# Nanobody replacements against ribosomal protein S3AE

The target is ribosomal protein S3AE: MTPTPALRQPCPPGACDCGREALLENADSDARILRLTRAEEKRLLERLENLESLADLEKMQQRIYEQLGLRVAVAPGFNEVRSMRGMAVQIDTLPGLCRKTRQAIPTAIRRALEKRPEIAYSLLNAHDLFRDT

The starting nanobody, numbered sequentially like the target: EVQLVESGGGVVQPGRSLRLSCAASGFTFSEYPMHWVRQAPGKGLEWIGNILFEGTTNYNPSLKSLVTISRDDSTNTLYLQMNSLRAEDTAIYYCARPLKPYGVATMRSLAYWGKGTLVTVSS

Predicted complex (target, then binder):
């Protein structure tokens, strides 16, 4: 008997409208997001909360995109302030992605930036073309 | 081959409005954040703002009251609406795309640039 790869379990009825079942029913869809089980989500969030550097953040964003098809972007926010609160952490509204997960990933990244403000400062300096003129 | 072509520039009187366009081809436009940058004569590059893959916009605070960025993924077109133009808004306006559809959105990440379109605001 060959083991079946684990997929994220269905949400309880009425609990979310992520479209998990519609995604599975469409053979042409990209269902990689469903590889993010609840256990893997916890591991991902812990990893994101403990980012070590800007390079580590970029590596994690790449892995999330490659393994799950999920785009995570970090940029200066609308009220650009040199602080972690001024960072825009944007994530897809990808079919199959639960609302709670979509909210938890940016929260984990913000917690990491609060723990290691030097990551946020490196990002802001790399963005600031005005300083390099 | 990635191509970005700006249009809509020209001579305009102060106080008028202008909408610039950026026609994109050679990539899946809807997957990428897009940016506007300008360069006034004799000056360095000035970031105007961006629009992320979900339509969220971020603006240079000094320009936020002047500009609105939008995109139309069905026509692969990026727009820059500029209002109440002033002489200091005279510049070459560029659209730009980052190398990757994800990651840190910095000026270092802007890999593809258009040729630019000149906007001259003269009284």
């Amino acid at each position: 008997m060959t083991p079946t790869p684990a997929l994220r379990q269905p949400c309880p009825p009425g609990a979310c409208d992520c479209g998990r079942e519609a995604l599975l029913e469409n053979a042409d869809s990209d269902a990689r997001i469903l590889r993010l089980t609840r256990a893997e989500e916890k591991r991902l969030l812990e990893r994101l909360e403990n980012l070590e550097s800007l390079a580590d953040l970029e590596k994690m964003q790449q892995r999330i995109y490659e393994q799950l098809g999920l785009r995570v972007a970090v940029a200066p926010g609308f009220n650009e302030v040199r602080s972690m609160r001024g960072m825009a952490v944007q994530i897809d509204t990808l079919p199959g992605l639960c609302r709670k997960t979509r909210q938890a990933i940016p929260t984990a990244i913000r917690r990491a930036l609060e723990k290691r403000p030097e990551i946020a400062y490196s990002l802001l300096n790399a963005h600031d073309l005005f300083r390099d003129t | 081959e990635v191509q970005l072509v700006e249009s809509g520039g020209g001579v305009v009187q102060p106080g008028r409005s202008l909408r610039l366009s950026c026609a994109a081809s050679g990539f899946t436009f809807s997957e990428y954040p897009m940016h506007w940058v300008r360069q006034a004569p004799g000056k360095g590059l000035e970031w105007i703002g961006n629009i992320l893959f979900e339509g969220t916009t971020n603006y240079n605070p000094s320009l936020k009251s002047l500009v609105t960025i939008s995109r139309d993924d069905s026509t692969n077109t990026l727009y820059l609406q500029m209002n109440s133009l002033r002489a200091e808004d005279t510049a070459i306006y560029y659209c730009a795309r980052p190398l990757k559809p994800y990651g840190v959105a910095t000026m270092r990440s802007l890999a593809y640039w258009g040729k630019g379109t000149l906007v001259t605001v003269s009284s």

Nothing here is measured in the laboratory; all structures and binding outcomes are computed predictions.

## Round 1: E31D/K100G

Binder E31, in CDR1, has a backbone hydrogen bond to target R71, while K100, in CDR3, grazes target Q62. The predicted effect on binding is unfavorable. The variant cannot be placed reliably, so contacts offer no explanation, and the starting design remains the running best.

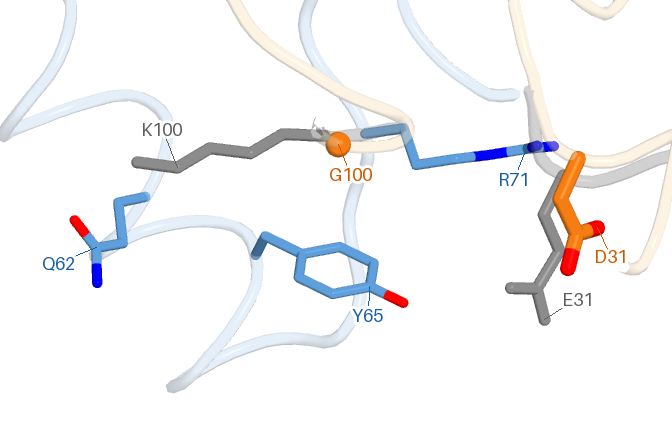
E31D/K100G near target Q62, Y65 and R71, with old side chains gray, new ones orange and target residues blue. Here and below, any dashes link polar atoms that lie close in one sampled model; the description keeps to bonds found in a majority of the models.

## Round 2: N50Y/T56Q/G103F/A105L

In CDR2, N50 and T56 brush target A75 and Q90, respectively. In CDR3, the G103 backbone hydrogen-bonds to target Q61, V72 and V74, and the A105 backbone to target V74. The modelled interaction suffers, and no dependable pose emerges. Backbone pairing with a strand needs a close approach, which bulkier side chains may obstruct.

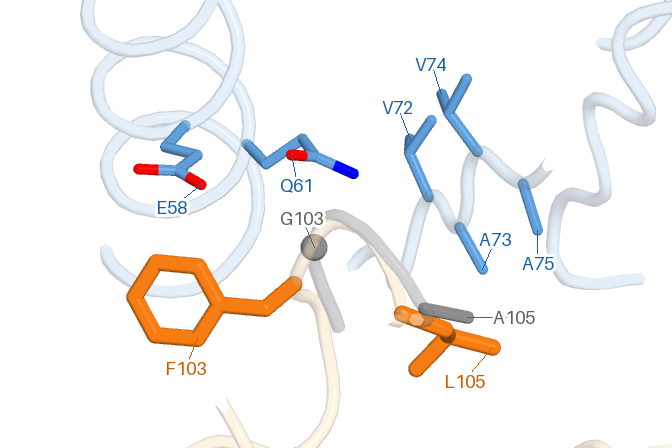
G103F/A105L beside target Q61 and V72 to A75.

## Round 3: T57P/N58L

In CDR2, T57 has no lasting contact and N58 rests on target G77. According to the prediction, this variant binds about as well as the running best, which stays. L58 now meets target A88, and binder R108 gains target F130, apparently an even trade.

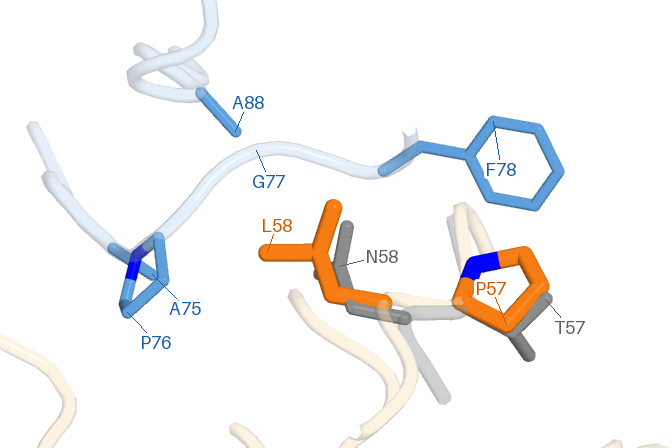
T57P/N58L with target A75 to F78 and A88.

## Round 4: K100T/G103L/T106W

Within CDR3, K100 grazes target Q62, G103 pairs with the target strand, and T106 lies against target H127. Judged against the running best, the variant's predicted hold is looser. Its pose is uncertain, though crowding by leucine or tryptophan is plausible.

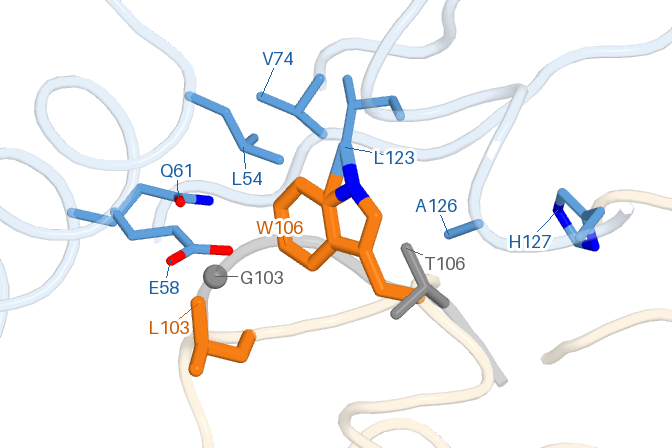
G103L/T106W among target Q61, V74, L123 and H127.

## Round 5: E31Q/N58F/R108Y

Each binder loop changes: E31 bonds to target R71, N58 touches target G77, and R108 skims target A126. If these replacements go ahead, the running best is expected to remain the better binder. Without a trustworthy pose, the cause stays open.

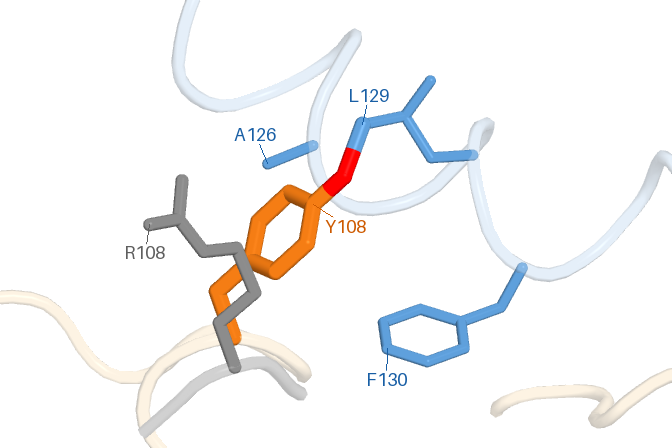
R108Y near target A126, L129 and F130.

## Round 6: F53T/G103N

F53, in CDR2, covers target R71, A73 and Q90 to D92, while binder G103 pairs with the target backbone. The computed effect is unfavorable for binding, with no settled pose. Threonine may sacrifice the ring's broad packing, and asparagine may fit poorly in glycine's place.

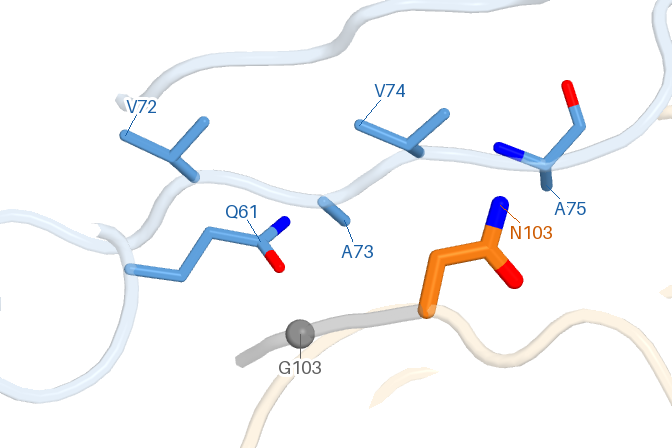
G103N, laid onto the earlier design's pose, beside target Q61, V72 and V74.

## Round 7: S30G/Y102F

S30, in CDR1, has a backbone hydrogen bond to target R71, and Y102, in CDR3, nestles among target Q61, Q62, Y65 and R71. The predicted interaction is essentially unaffected, and neither replacement is kept. F102 retains the same neighbors, suggesting that the ring matters more than the hydroxyl. G30 loses the bond, perhaps offset by new ones from binder K100 and M107 to target Q62 and H127.

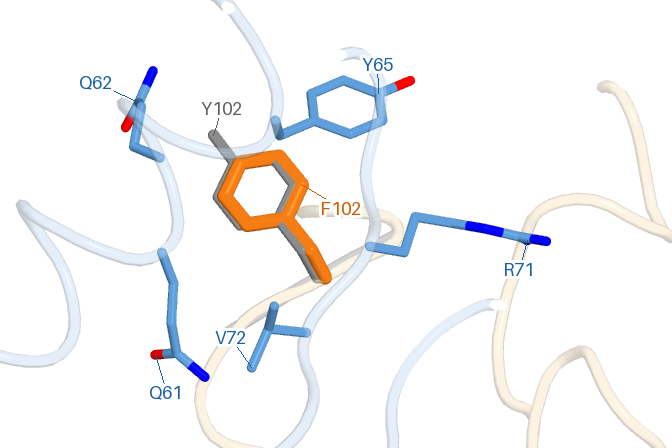
Y102F among target Q61, Q62, Y65 and R71.

## Round 8: L52N/G103S/M107I

L52, in CDR2, leans on target Q90. In CDR3, G103 bonds to the target strand and M107 brushes target H127 and L129. The prediction has this variant binding worse than the running best, with no reliable placement. Even serine may be too large at 103, although the other replacements could be responsible.

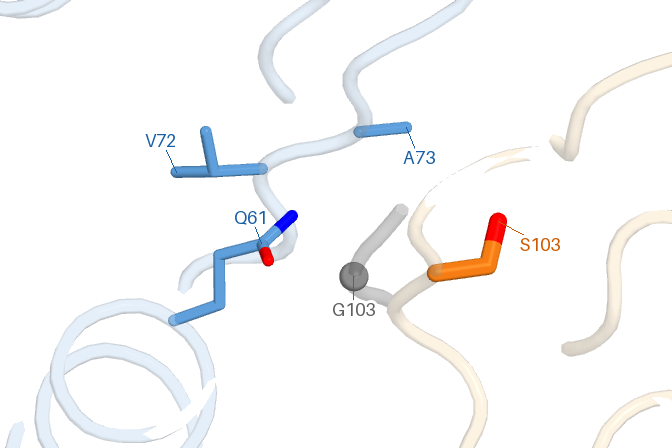
G103S beside target Q61, V72 and A73.

## Round 9: F53L/E54Q/T106P/R108G

Binder F53 spans the target strands, and its neighbor E54 hydrogen-bonds to target Q90 and T93. Binder T106 meets target H127, and R108 skims target A126. The variant's modelled grip is looser than that of the running best. No clear pose shows why, but losing the aromatic ring or reshaping CDR3 with proline and glycine could contribute.

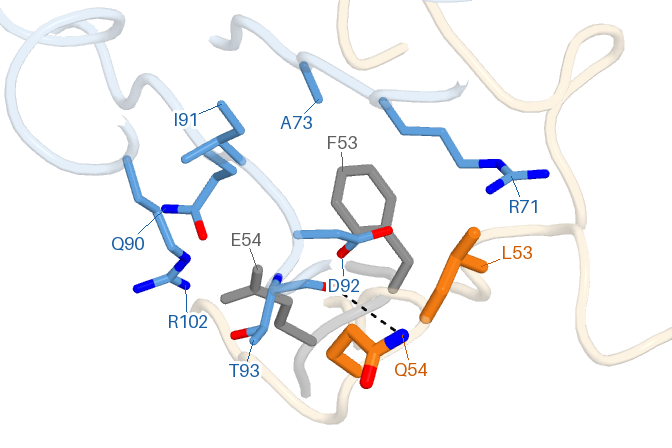
F53L/E54Q with target R71, A73 and Q90 to T93.

## Round 10: E54D/T56I/Y59F/P101A

In CDR2, E54 sits near the like charge of target D92, while T56 and Y59 lightly touch target Q90 and F78. P101, in CDR3, rests against target Y65. With these replacements made, the running best is still predicted to bind better. The pose is unresolved; aspartate keeps the negative charge with less reach, and alanine may loosen a loop that proline restrains.

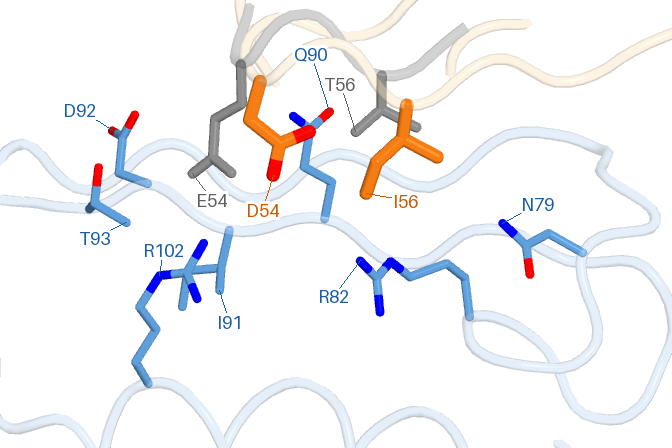
E54D/T56I near target R82, Q90, D92 and T93.

## Round 11: F53E/Y59F/P101Y/A105N

Binder F53 covers the target strands, Y59 grazes target F78, P101 meets target Y65, and A105 pairs with target V74. The expected effect on binding is unfavorable. No pose is dependable, but glutamate at 53 could both forfeit packing and repel target D92.

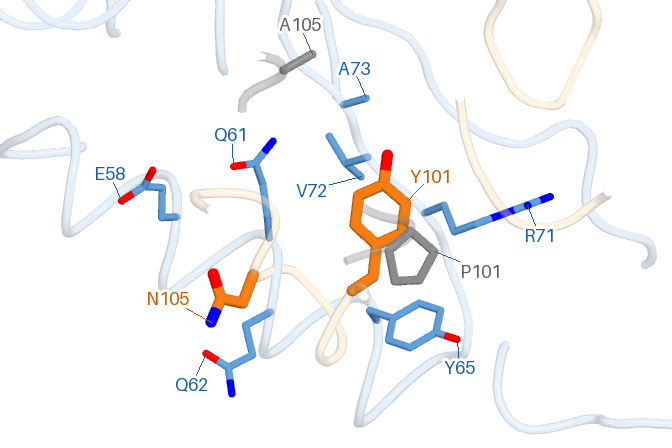
P101Y/A105N, laid onto the earlier design's pose, near target Y65 and R71 to A73.

## Round 12: E54Q/T56L

Binder E54 bonds to target Q90 and T93 but lies close to acidic D92, and binder T56 only just reaches target Q90. The predicted interaction benefits, and this variant becomes the running best.

Q54 stays against target Q90 and D92, L56 packs against target Q90, and binder F53 gains a backbone hydrogen bond to that same residue. Glutamine keeps glutamate's length without its charge, so relief of repulsion is a likely contributor. Its share cannot be separated from leucine's, and E54Q does not rescue the combination in round 9.

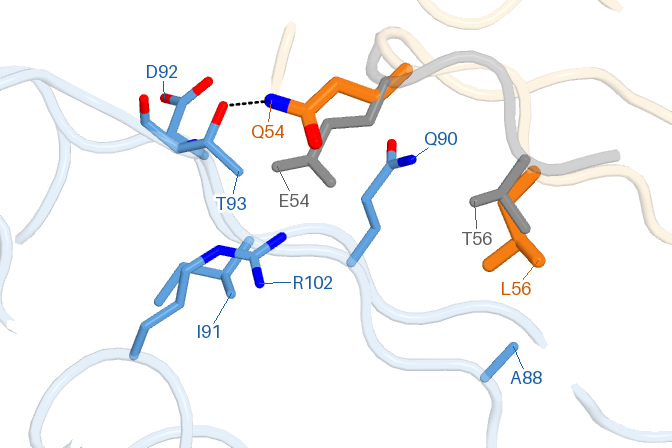
E54Q/T56L with target A88, Q90, D92 and T93.

## Round 13: F29L/P33F/M34I/S109H

F29, P33 and M34 in CDR1, and S109 in CDR3, all lack persistent target contacts. According to the prediction, the variant binds better than the running best, and all four replacements carry forward.

F33 now lies on target A73, and H109 hydrogen-bonds to target E58. Binder E31 and T106 gain packing on target R71 and A126, while L56 eases away from target Q90. Larger side chains at 33 and 109 plausibly reach unused surface, though L29 and I34, still without steady contacts, might help shape the loop.

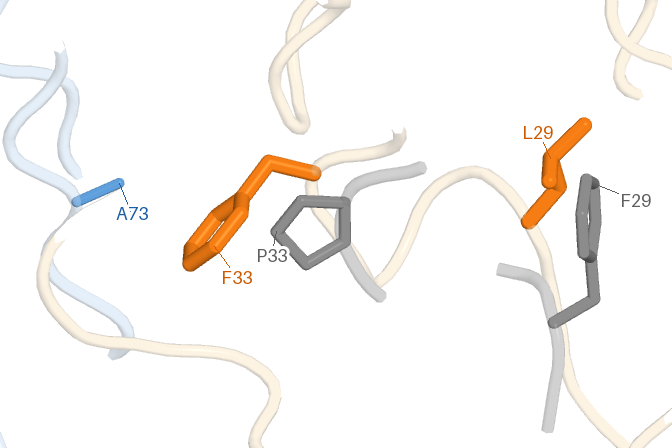
F29L/P33F shown with target A73.

## Round 14: F33I/L52Q/G103S/M107F

Binder F33 contacts target A73, L52 meets target A75 and Q90, G103 pairs with the target strand, and M107 rests on target L129. Judged against the running best, the computed hold is far looser. No reliable pose remains. Disturbing backbone pairing together with nearby hydrophobic packing may explain the size of the loss.

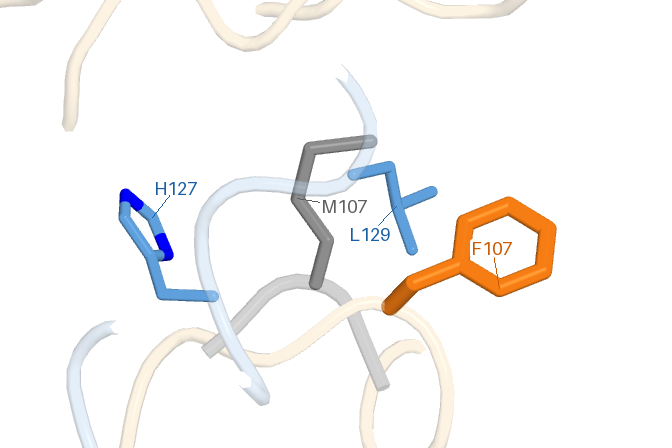
M107F, laid onto the earlier design's pose, near target H127 and L129.

## Round 15: L56T/N58L/T106D

Binder L56 brushes target A88 and Q90, N58 skims target A75 to G77 and A88, and T106 lies against target L123, A126 and H127. If these replacements go ahead, the running best is predicted to stay the stronger binder.

T56 hydrogen-bonds to target Q90, but L58 and D106 make only glancing contacts, and binder H109 loses its bond to target E58. The weakened contact with the target's helices may outweigh new packing on target I91 and F130.

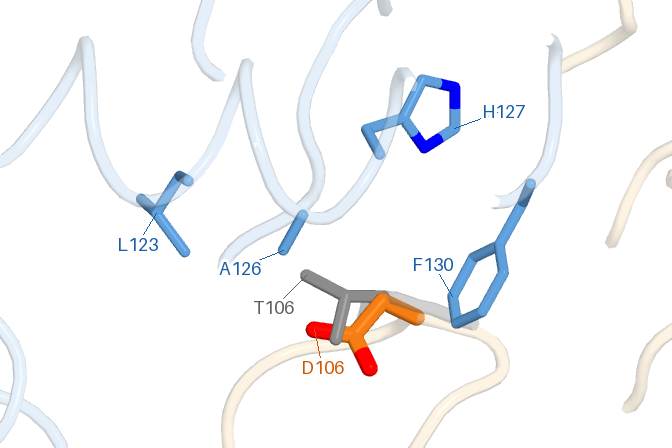
T106D among target L123, A126, H127 and F130.

## Round 16: N58L/P98S/T106D

Binder N58 again skims the target around A75 and A88, and T106 lies against target L123, A126 and H127. P98, in CDR3, has no steady contact. The predicted effect on binding is strongly favorable, and the variant becomes the running best.

L58 settles against target A75, G77, N79 and A88, D106 meets target P76 and H127, and Q54 gains a hydrogen bond to target D92. Round 15 shares N58L/T106D, so the difference lies in adding P98S, keeping L56, or both. Removing proline may let CDR3 seat differently, but S98 has no steady contact to show this.

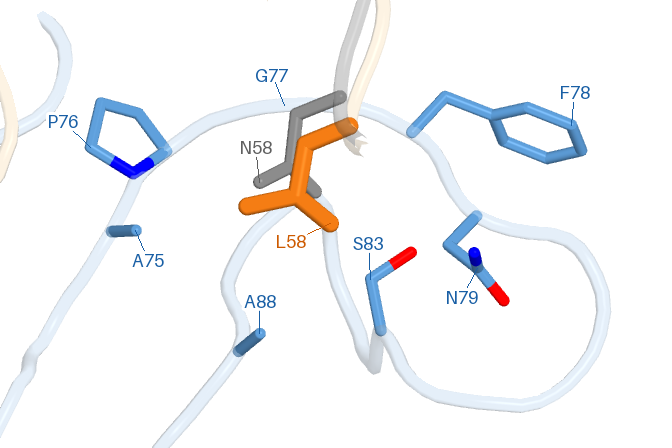
N58L beside target A75, G77, N79 and A88.

## The resulting design

The best design overall carries F29L/P33F/M34I/E54Q/T56L/N58L/P98S/T106D/S109H, from rounds 12, 13 and 16. It is predicted to bind far better than the start, with a confidently modelled interface.

Its sequence: EVQLVESGGGVVQPGRSLRLSCAASGFTLSEYFIHWVRQAPGKGLEWIGNILFQGLTLYNPSLKSLVTISRDDSTNTLYLQMNSLRAEDTAIYYCARSLKPYGVADMRHLAYWGKGTLVTVSS

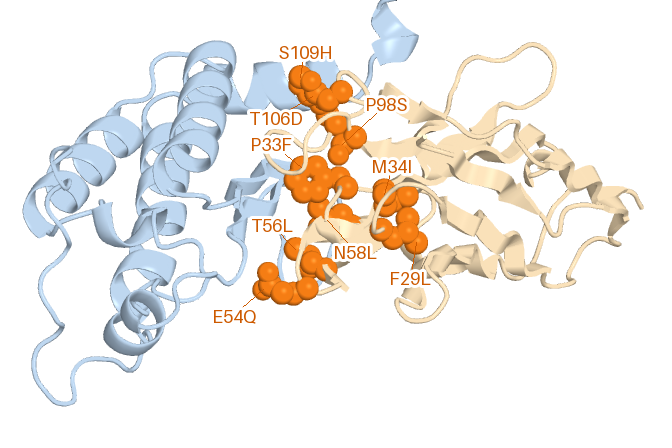
The final complex, with the target pale blue, the binder pale orange and side chains that differ from the start as orange spheres.

## What this target wants from a binder

The predictions favor a CDR3 whose backbone pairs with target V72 and V74, with glycine at binder position 103 and a small alanine at 105. Aromatic rings flank this pairing: binder F53 across the target strands, F33 on target A73, and tyrosine or phenylalanine at 102 against target Y65.

Around that core, they favor neutral glutamine at binder 54 beside target D92, leucines at 56 and 58 near target Q90 and A88, and a hydrogen-bonding residue at 109 for target E58. In the final model, binder R108 also forms a salt bridge with that glutamate. Binder L58 and D106 are favored together only alongside L56 and S98.

The predictions argue against replacing binder G103, F53, P101 or A105, since every variant that does so fares worse. No replacement is tested alone, so these preferences are best treated as combinations.